Minibinder variants against Leptotrichiaceae dihydrofolate reductase

The target is dihydrofolate reductase from Leptotrichiaceae.

Target sequence: MLKIIVATGKNREIGKDNKLLWHLPEDLKHFKNLTKNSTVIMGYNTYLSIGRPLPNRKNIVICDKDIEIEGVIIYNDLKKCLSENTDAYIIGGQSIYEQTLDYVSELHISYIDKAYEDADTYFPEYEDKFKLKYSEKKTGFEYRVYEKME

Starting binder sequence: RAHLEYLEEAAAERNPDEKTHIIEMVLNYVIQEVPDDDKDLERAWRMFERIVDTEDPAEKARRQQELIDYLRGYLERRFDDEYARGKAELARQ

Modelled complex:
């Protein structure tokens, strides 16, 4: 099953200048607990923002460059990546979310009920394609699981 | 080790905003490796929040250095614990 995991502000804000808009260690723990021992797929800018491969997970980076990164599997073709890695979390950024929204079965959203007017990156609109399945209050955010309508 | 290298990069950084960012990257990464109830890391996050809330450049620099020193000790202790866990795993094999 392909899934997206993302933390967003009230208006789908995800970042500014390749940085998070919030400092929520409880969300980082939540992210770890959902994605550990699985595969994570990310764009190159998201990888650079993390700086290193995430531990205890198979790390895949989508990148056009002919490069090698220790601890990372590089794909230059997103569709090939998705066909070969059918049980994974897509972890960003904006461009990767936009290209994968139609391929995922679930959205795992950490919803932060605050507006961030200085954001420059956003998660795509999704409520016309996905239905809320589950929600749970956490410290500093609401965990929401959306399921693809079809 | 690689965490300590990033932390020394933060210590050498002269731009206060970039220094804060490098410290945050260390914190964001370390939380991925430790138990959820690590109180020493929770303290580091509280110290980080105070840096973000500090406007005075001299006070911000002092608080940044305090957190870097704290994290250096924390990471060195964590490295010792990782070594001990690796030995325990080898003994089980």
């Amino acid at each position: 099953m392909l899934k997206i995991i993302v933390a967003t502000g009230k208006n789908r804000e995800i970042g500014k200048d390749n940085k998070l808009l919030w400092h929520l260690p409880e969300d980082l723990k939540h992210f770890k607990n959902l994605t550990k021992n699985s595969t994570v797929i990310m764009g190159y800018n998201t990888y650079l923002s993390i700086g290193r491969p995430l531990p205890n997970r198979k790390n895949i980076v989508i990148c056009d460059k002919d490069i090698e990164i220790e601890g990372v599997i590089i794909y230059n073709d997103l569709k090939k990546c998705l066909s070969e890695n059918t049980d994974a979390y897509i972890i960003g950024g904006q461009s990767i979310y936009e290209q994968t929204l139609d391929y995922v079965s679930e959205l795992h959203i950490s919803y932060i009920d605050k507006a961030y007017e200085d954001a420059d990156t956003y998660f795509p609109e999704y409520e016309d394609k996905f239905k809320l399945k589950y929600s749970e209050k956490k410290t500093g955010f609401e965990y929401r699981v959306y399921e693809k309508m079809e | 080790r690689a965490h300590l290298e990033y932390l020394e990069e933060a210590a050498a950084e002269r731009n206060p905003d970039e220094k804060t960012h490098i410290i945050e990257m260390v914190l964001n990464y370390v939380i991925q490796e430790v138990p959820d109830d690590d109180k020493d890391l929770e303290r580091a996050w509280r110290m980080f929040e105070r840096i973000v809330d500090t406007e005075d450049p001299a006070e911000k620099a002092r608080r940044q250095q305090e957190l870097i020193d704290y994290l250096r000790g924390y990471l060195e202790r964590r490295f010792d614990d990782e070594y001990a866990r690796g030995k325990a795993e080898l003994a089980r094999q």

None of these binders has been made or tested, and every structure and binding outcome is a computed prediction.

Round 1. D36N+W45R is applied to the starting design, the first template. The binder's loop residue Asp36 contacts target Lys29 and Asn33 and forms a salt bridge with Lys32, while Trp45 in helix 3 rests on target Pro25 and Leu28. The predicted effect on binding is strongly unfavorable, and the template stays. The variant cannot be placed reliably on the target. Trading a large aromatic group for a charge beside a nonpolar patch is a plausible cause, but the mutations are not separated.

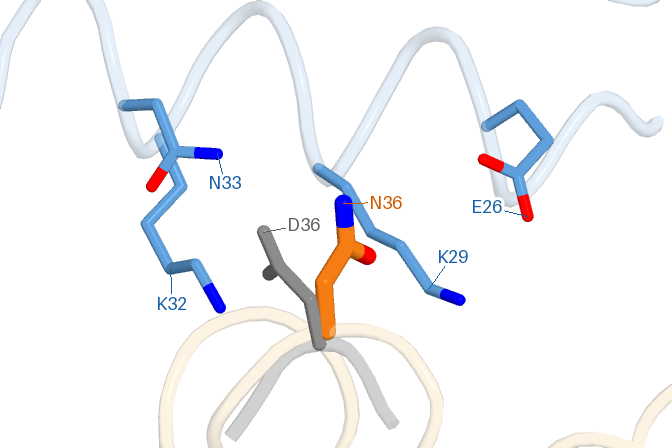
D36N, with the variant laid onto the template's pose, showing the old side chain in gray, the new one in orange, and target Glu26, Lys29, Lys32 and Asn33 in blue. Only one of the repeated predictions is pictured each time, with dashes for its possible hydrogen bonds; the text follows the consensus of the predictions, so the two can differ.

Round 2. E24L+M25N changes binder helix 2, where Glu24 hydrogen-bonds to target His23 and Met25 grazes target Ser49. The variant is expected to fall short of the template. Leu24 lies against His23 without the hydrogen bond, Asn25 remains marginal, and binder Glu42 loses its salt bridge to target Lys29. The missing polar contacts may account for the decline.

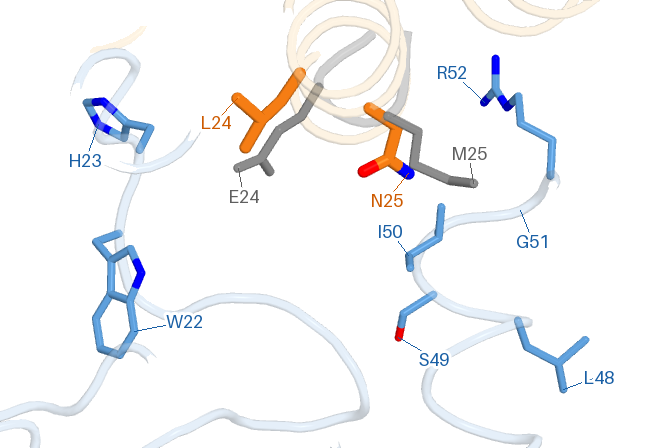
E24L+M25N, with target residues including His23 and Ser49.

Round 3. D36N+E49H alters binder Asp36, which touches target Lys29, Lys32 and Asn33, and Glu49 in helix 3, which has no lasting target contact. In the model, this binder outperforms the template and replaces it. Asn36 keeps the same partners, with a hydrogen bond to Lys32 in place of the salt bridge. His49 hydrogen-bonds to the backbone of target His23 and sits against Pro25, a plausible gain, although neither mutation is tried alone. The tolerance of Asn36 here points toward W45R as the problem in round 1.

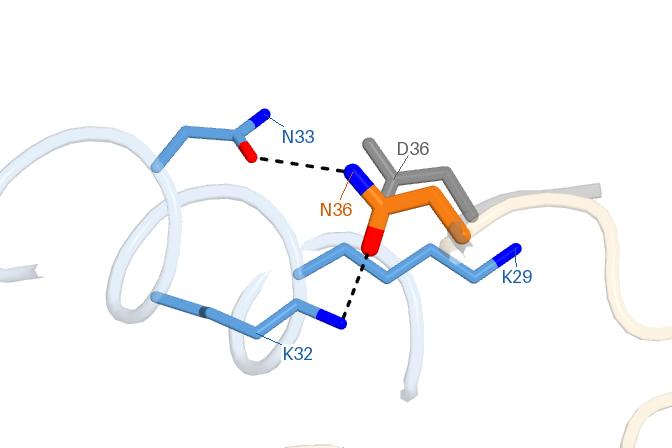
D36N, with target Lys29, Lys32 and Asn33.

Round 4. Y6I+H21M replaces Tyr6 in binder helix 1, which in this template only brushes target Gly51, and His21 in helix 2, which leans on target Lys19. The binder bearing both is predicted to underperform the template. Ile6 has no persistent contact, while Met21 still meets Lys19. Binder Glu18 loses its salt bridge to that lysine and binder Gln32 leaves target Phe31, so the cost may be indirect.

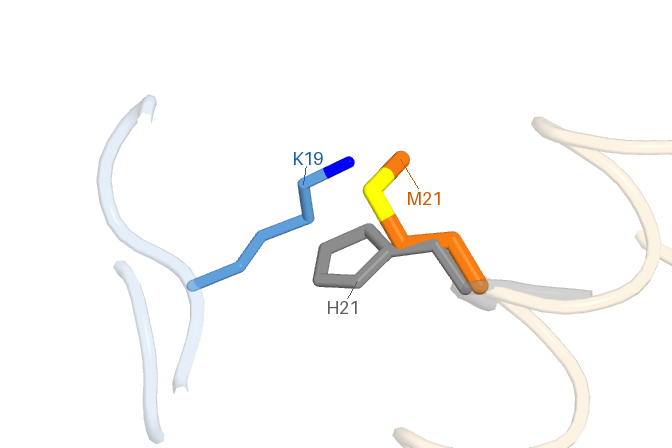
H21M, with target Lys19.

Round 5. E33D+N36S shortens two binder side chains. Glu33 in helix 2 forms a salt bridge with target Arg52 and touches Pro55, and Asn36 engages target Lys29, Lys32 and Asn33. The computed call on binding is strongly unfavorable. Asp33 keeps Pro55 but loses the salt bridge, and Ser36 loses Asn33. Binder His3 also gives up its hydrogen bond to Arg52, and binder Tyr29 its contact with target Ile50. The shorter side chains probably lack the necessary reach, even where charge is conserved.

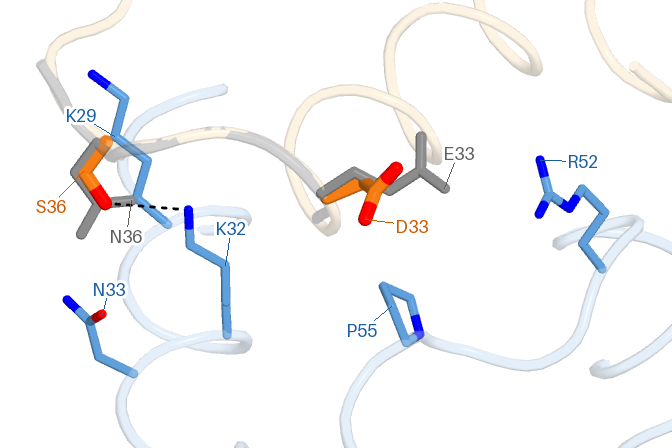
E33D+N36S, with target Lys29, Lys32, Asn33, Arg52 and Pro55.

Round 6. E33Y changes only binder Glu33, the partner of target Arg52 and Pro55. Given this mutation, the variant is expected to bind less well than the template. Tyr33 retains Pro55 but cannot form the salt bridge, and neighboring Gln32 loses its contacts with target Leu28 and Phe31. Together with round 5, this suggests that the position needs both the charge and the length of glutamate.

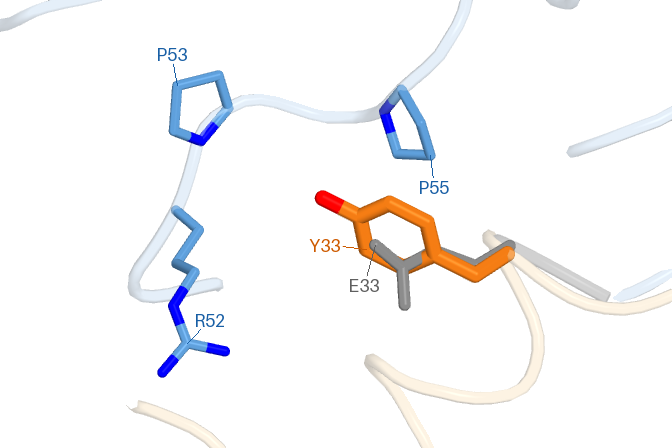
E33Y, with target Arg52, Pro53 and Pro55.

Round 7. Y29D+F48Y mutates two binder aromatics. Tyr29 in helix 2 lies across target Ile50, Arg52 and Pro55 and hydrogen-bonds to the Pro53 backbone, while Phe48 in helix 3 rests on target His23. As modelled, the binder underperforms the template by a wide margin. Tyr48 preserves the His23 contact. Asp29 forms a salt bridge with Arg52 but drops its other partners, and binder Gln32 again loses target Leu28 and Phe31. The new charge pair apparently cannot make up for these losses.

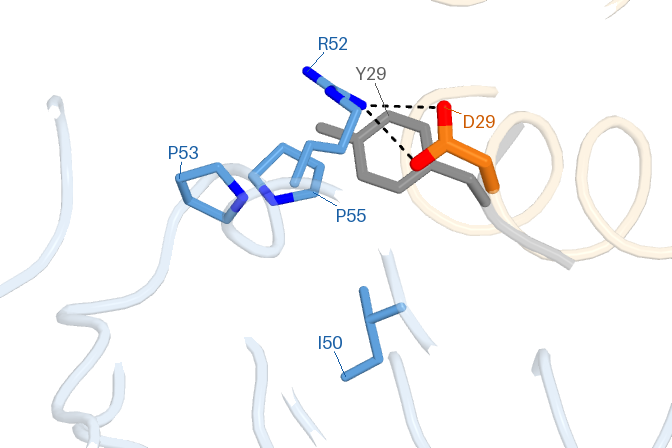
Y29D, with target Ile50, Arg52, Pro53 and Pro55.

Round 8. Q32Y replaces Gln32 in binder helix 2, which hydrogen-bonds to target Arg57 and the Leu28 backbone while nestling against Phe31, Leu54 and Pro55. The binder carrying it is predicted to underperform the template. Tyr32 touches target Phe31, Lys32, Leu54, Pro55 and Arg57 but makes neither hydrogen bond. An amide can donate and accept at once, which seems to suit this site better than added bulk.

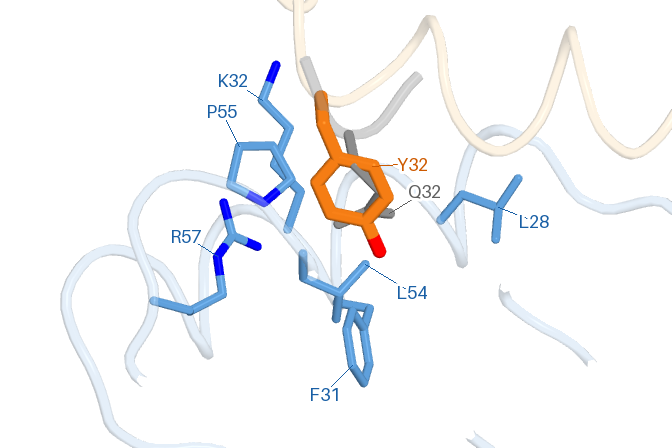
Q32Y, with target Leu28, Phe31, Lys32, Leu54, Pro55 and Arg57.

Round 9. W45V+V52Y redistributes bulk along binder helix 3, where Trp45 covers target Pro25 and Leu28 and Val52 touches target His23. Evaluated for binding, the pair is predicted to be strongly unfavorable. No dependable bound arrangement emerges, so the new contacts are unknown. Both variants lacking Trp45 behave this way, suggesting that its broad ring is an anchor, although crowding by Tyr52 could contribute.

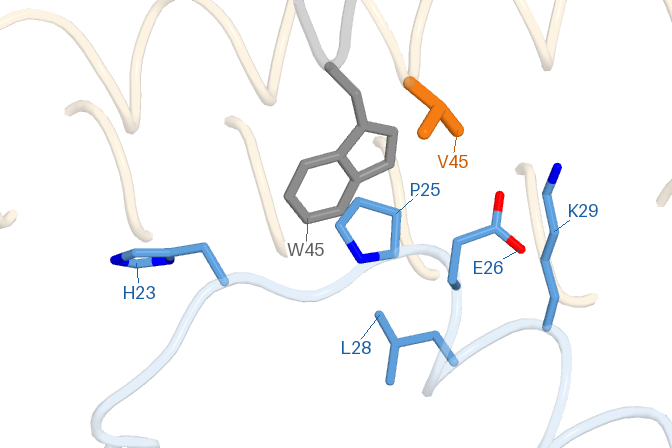
W45V, with target His23, Pro25, Glu26, Leu28 and Lys29.

Round 10. Q32L puts a nonpolar side chain of similar size in place of binder Gln32, the hydrogen-bond partner of target Leu28 and Arg57. The variant is expected to fall short of the template in binding. Leu32 touches only target Phe31 and Lys32. Both leucine and tyrosine forfeit the hydrogen bonds, strengthening the inference that the amide matters.

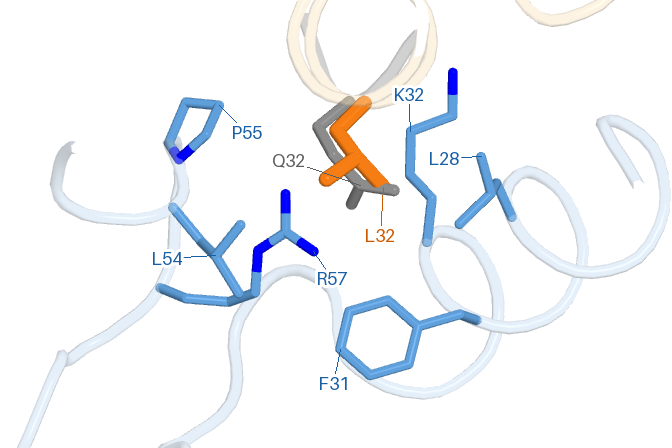
Q32L, with target Leu28, Phe31, Lys32, Leu54, Pro55 and Arg57.

Round 11. E18D+F48R changes Glu18 in binder helix 2, which forms a salt bridge with target Lys19, and binder Phe48, which lies against target His23. The computed assessment puts this binder far below the template. Asp18 has no stable contact. Arg48 touches and hydrogen-bonds to His23, but binder His49 loses its packing with target Pro25, and binder Val52 with His23. The shorter acid, a disturbance of helix 3 by arginine, or both may be responsible.

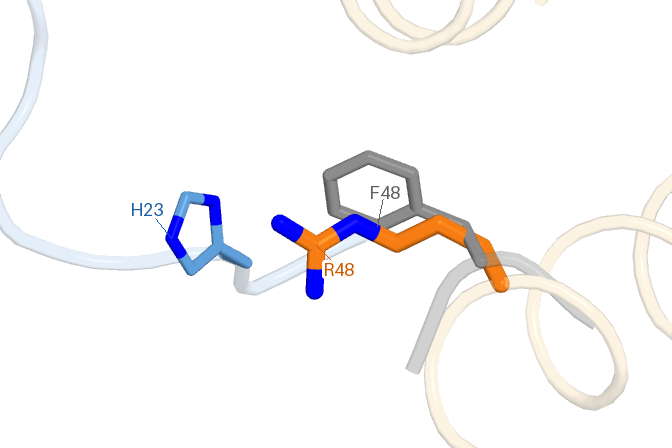
F48R, with target His23.

Round 12. Y29Q returns to binder Tyr29, which contacts target Ile50, Arg52, Pro55 and the Pro53 backbone. The binder bearing it is predicted to outperform the template, and the mutation is carried forward. Gln29 hydrogen-bonds to the Ile50 backbone and stays against Arg52. Binder Arg1 gains a backbone hydrogen bond to Arg52, while binder Tyr6 settles against that arginine and bonds to the target's Gly51 backbone. Unlike aspartate, glutamine offers a side-chain donor, and its slimmer shape relative to tyrosine may let helix 1 approach.

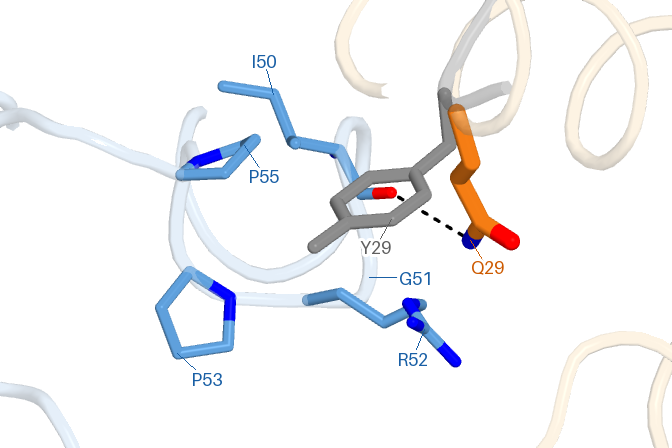
Y29Q, with target Ile50, Gly51, Arg52, Pro53 and Pro55.

Round 13. H3D+H21L replaces two binder histidines: His3 in helix 1 lies against and hydrogen-bonds to target Arg52, and His21 touches target Lys19. The predicted effect on binding is strongly unfavorable. Asp3 forms a salt bridge with Arg52 and Leu21 still meets Lys19. However, the binder's Arg1 and Tyr6 lose Arg52, and its Glu18 loses the Lys19 salt bridge. That bridge also disappears in round 4, hinting that His21 supports it, though both rounds include another mutation.

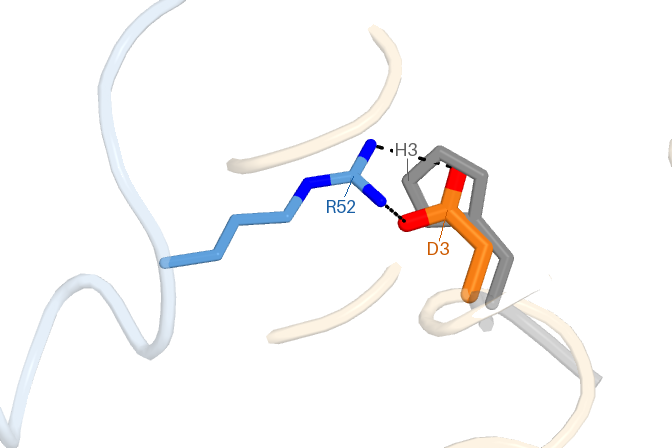
H3D, with target Arg52.

Round 14. F48Q removes the ring that binder Phe48 sets against target His23. The variant is expected to roughly equal the template in binding, and Phe48 is retained. Gln48 makes no sustained contact, but binder Trp45 now reaches His23, which may compensate. The ring thus appears dispensable, so its removal alone is unlikely to explain round 11.

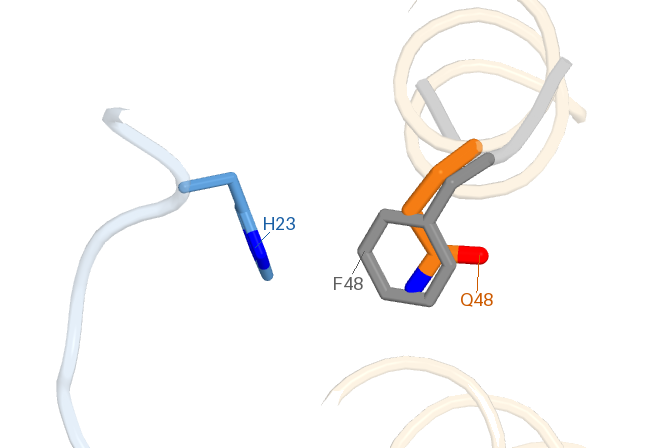
F48Q, with target His23.

Round 15. I22L+D80P changes Ile22 in binder helix 2 and Asp80 in helix 5, neither of which consistently touches the target. In the prediction, this binder outperforms the template and takes its place. Leu22 and Pro80 also lack steady target contacts, so the interface does not explain the gain. An effect on the binder's own fold is possible, but cannot be assigned to either mutation.

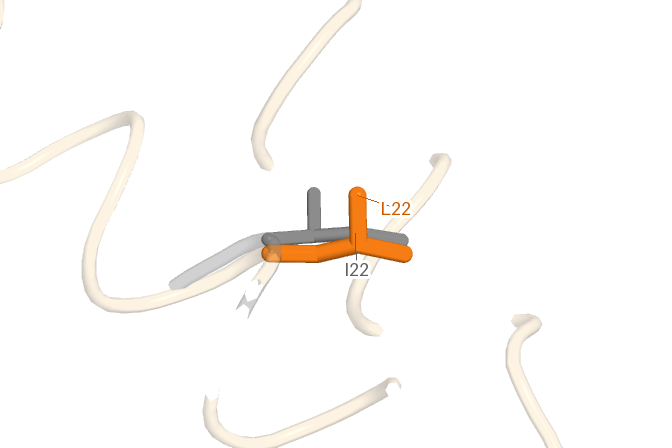
I22L, with no target residue near enough to draw.

Round 16. R1Q+E9R alters the binder's N-terminal Arg1, whose backbone hydrogen-bonds to target Arg52, and Glu9 in helix 1, which has no regular target partner. The binder bearing both is predicted to perform like the template, and neither is kept. Gln1 makes the same bond, as a backbone contact allows, and Arg9 finds no lasting partner. Both side chains probably matter little to the interface.

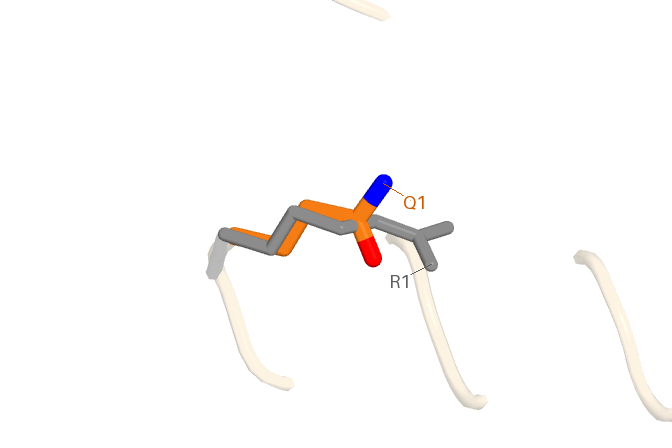
R1Q, with no target residue near enough to draw.

Round 17. E24D+Q32R changes binder Glu24, which touches and hydrogen-bonds to target His23, and binder Gln32, which bonds to target Leu28 and Arg57 beside Leu54 and Pro55. The computed call is strongly unfavorable, and the template stands. The model gives no trustworthy placement for this variant. Arg32 would bring a long, positive side chain near target Arg57, and Asp24 might not reach His23, but both explanations are conjecture.

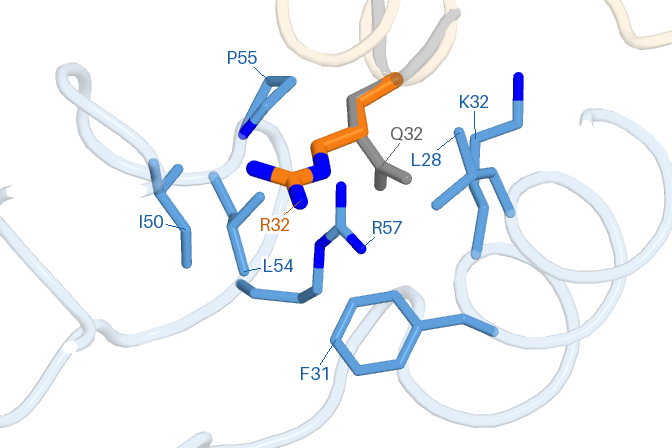
Q32R, with the variant laid onto the template's pose, among target residues including Leu28, Leu54, Pro55 and Arg57.

The best design overall is the template from round 15, which carries I22L+Y29Q+D36N+E49H+D80P. It is predicted to bind far better than the start, and its interface is modelled with confidence.

Final binder sequence: RAHLEYLEEAAAERNPDEKTHLIEMVLNQVIQEVPNDDKDLERAWRMFHRIVDTEDPAEKARRQQELIDYLRGYLERRFPDEYARGKAELARQ

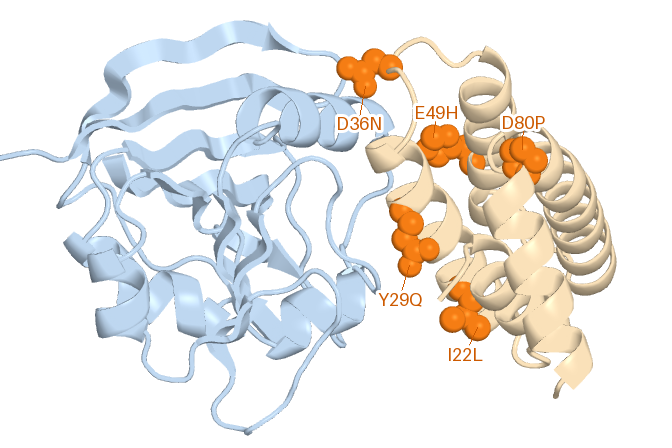
The final complex, with the target in pale blue, the binder in pale orange, and side chains that differ from the start as orange spheres.

The predictions favor a binder whose helix 2 presents polar side chains of suitable length. Single mutations give the clearest evidence: Gln32 for hydrogen bonds to target Arg57 and the Leu28 backbone, Glu33 for a salt bridge with target Arg52, and Gln29 for the target's Ile50 backbone. Paired mutations suggest keeping binder Trp45 as a broad nonpolar cover for target Pro25 and Leu28, Glu24 against target His23, Glu18 and His21 around target Lys19, and His3 and Tyr6 around target Arg52. Binder Asn36 and His49 are favored as a pair, the first beside target Lys29, Lys32 and Asn33 and the second beside target His23 and Pro25. Binder Leu22 and Pro80 are also favored together, for reasons the contacts do not reveal.

Binder positions 1 and 9 appear tolerant, and position 48 accepts glutamine. The predictions disfavor variants that shorten the interface glutamates, replace Trp45, or exchange hydrogen bonds for nonpolar contact alone. They also disfavor a new salt bridge to target Arg52 when it comes at the expense of the surrounding packing and backbone hydrogen bonds.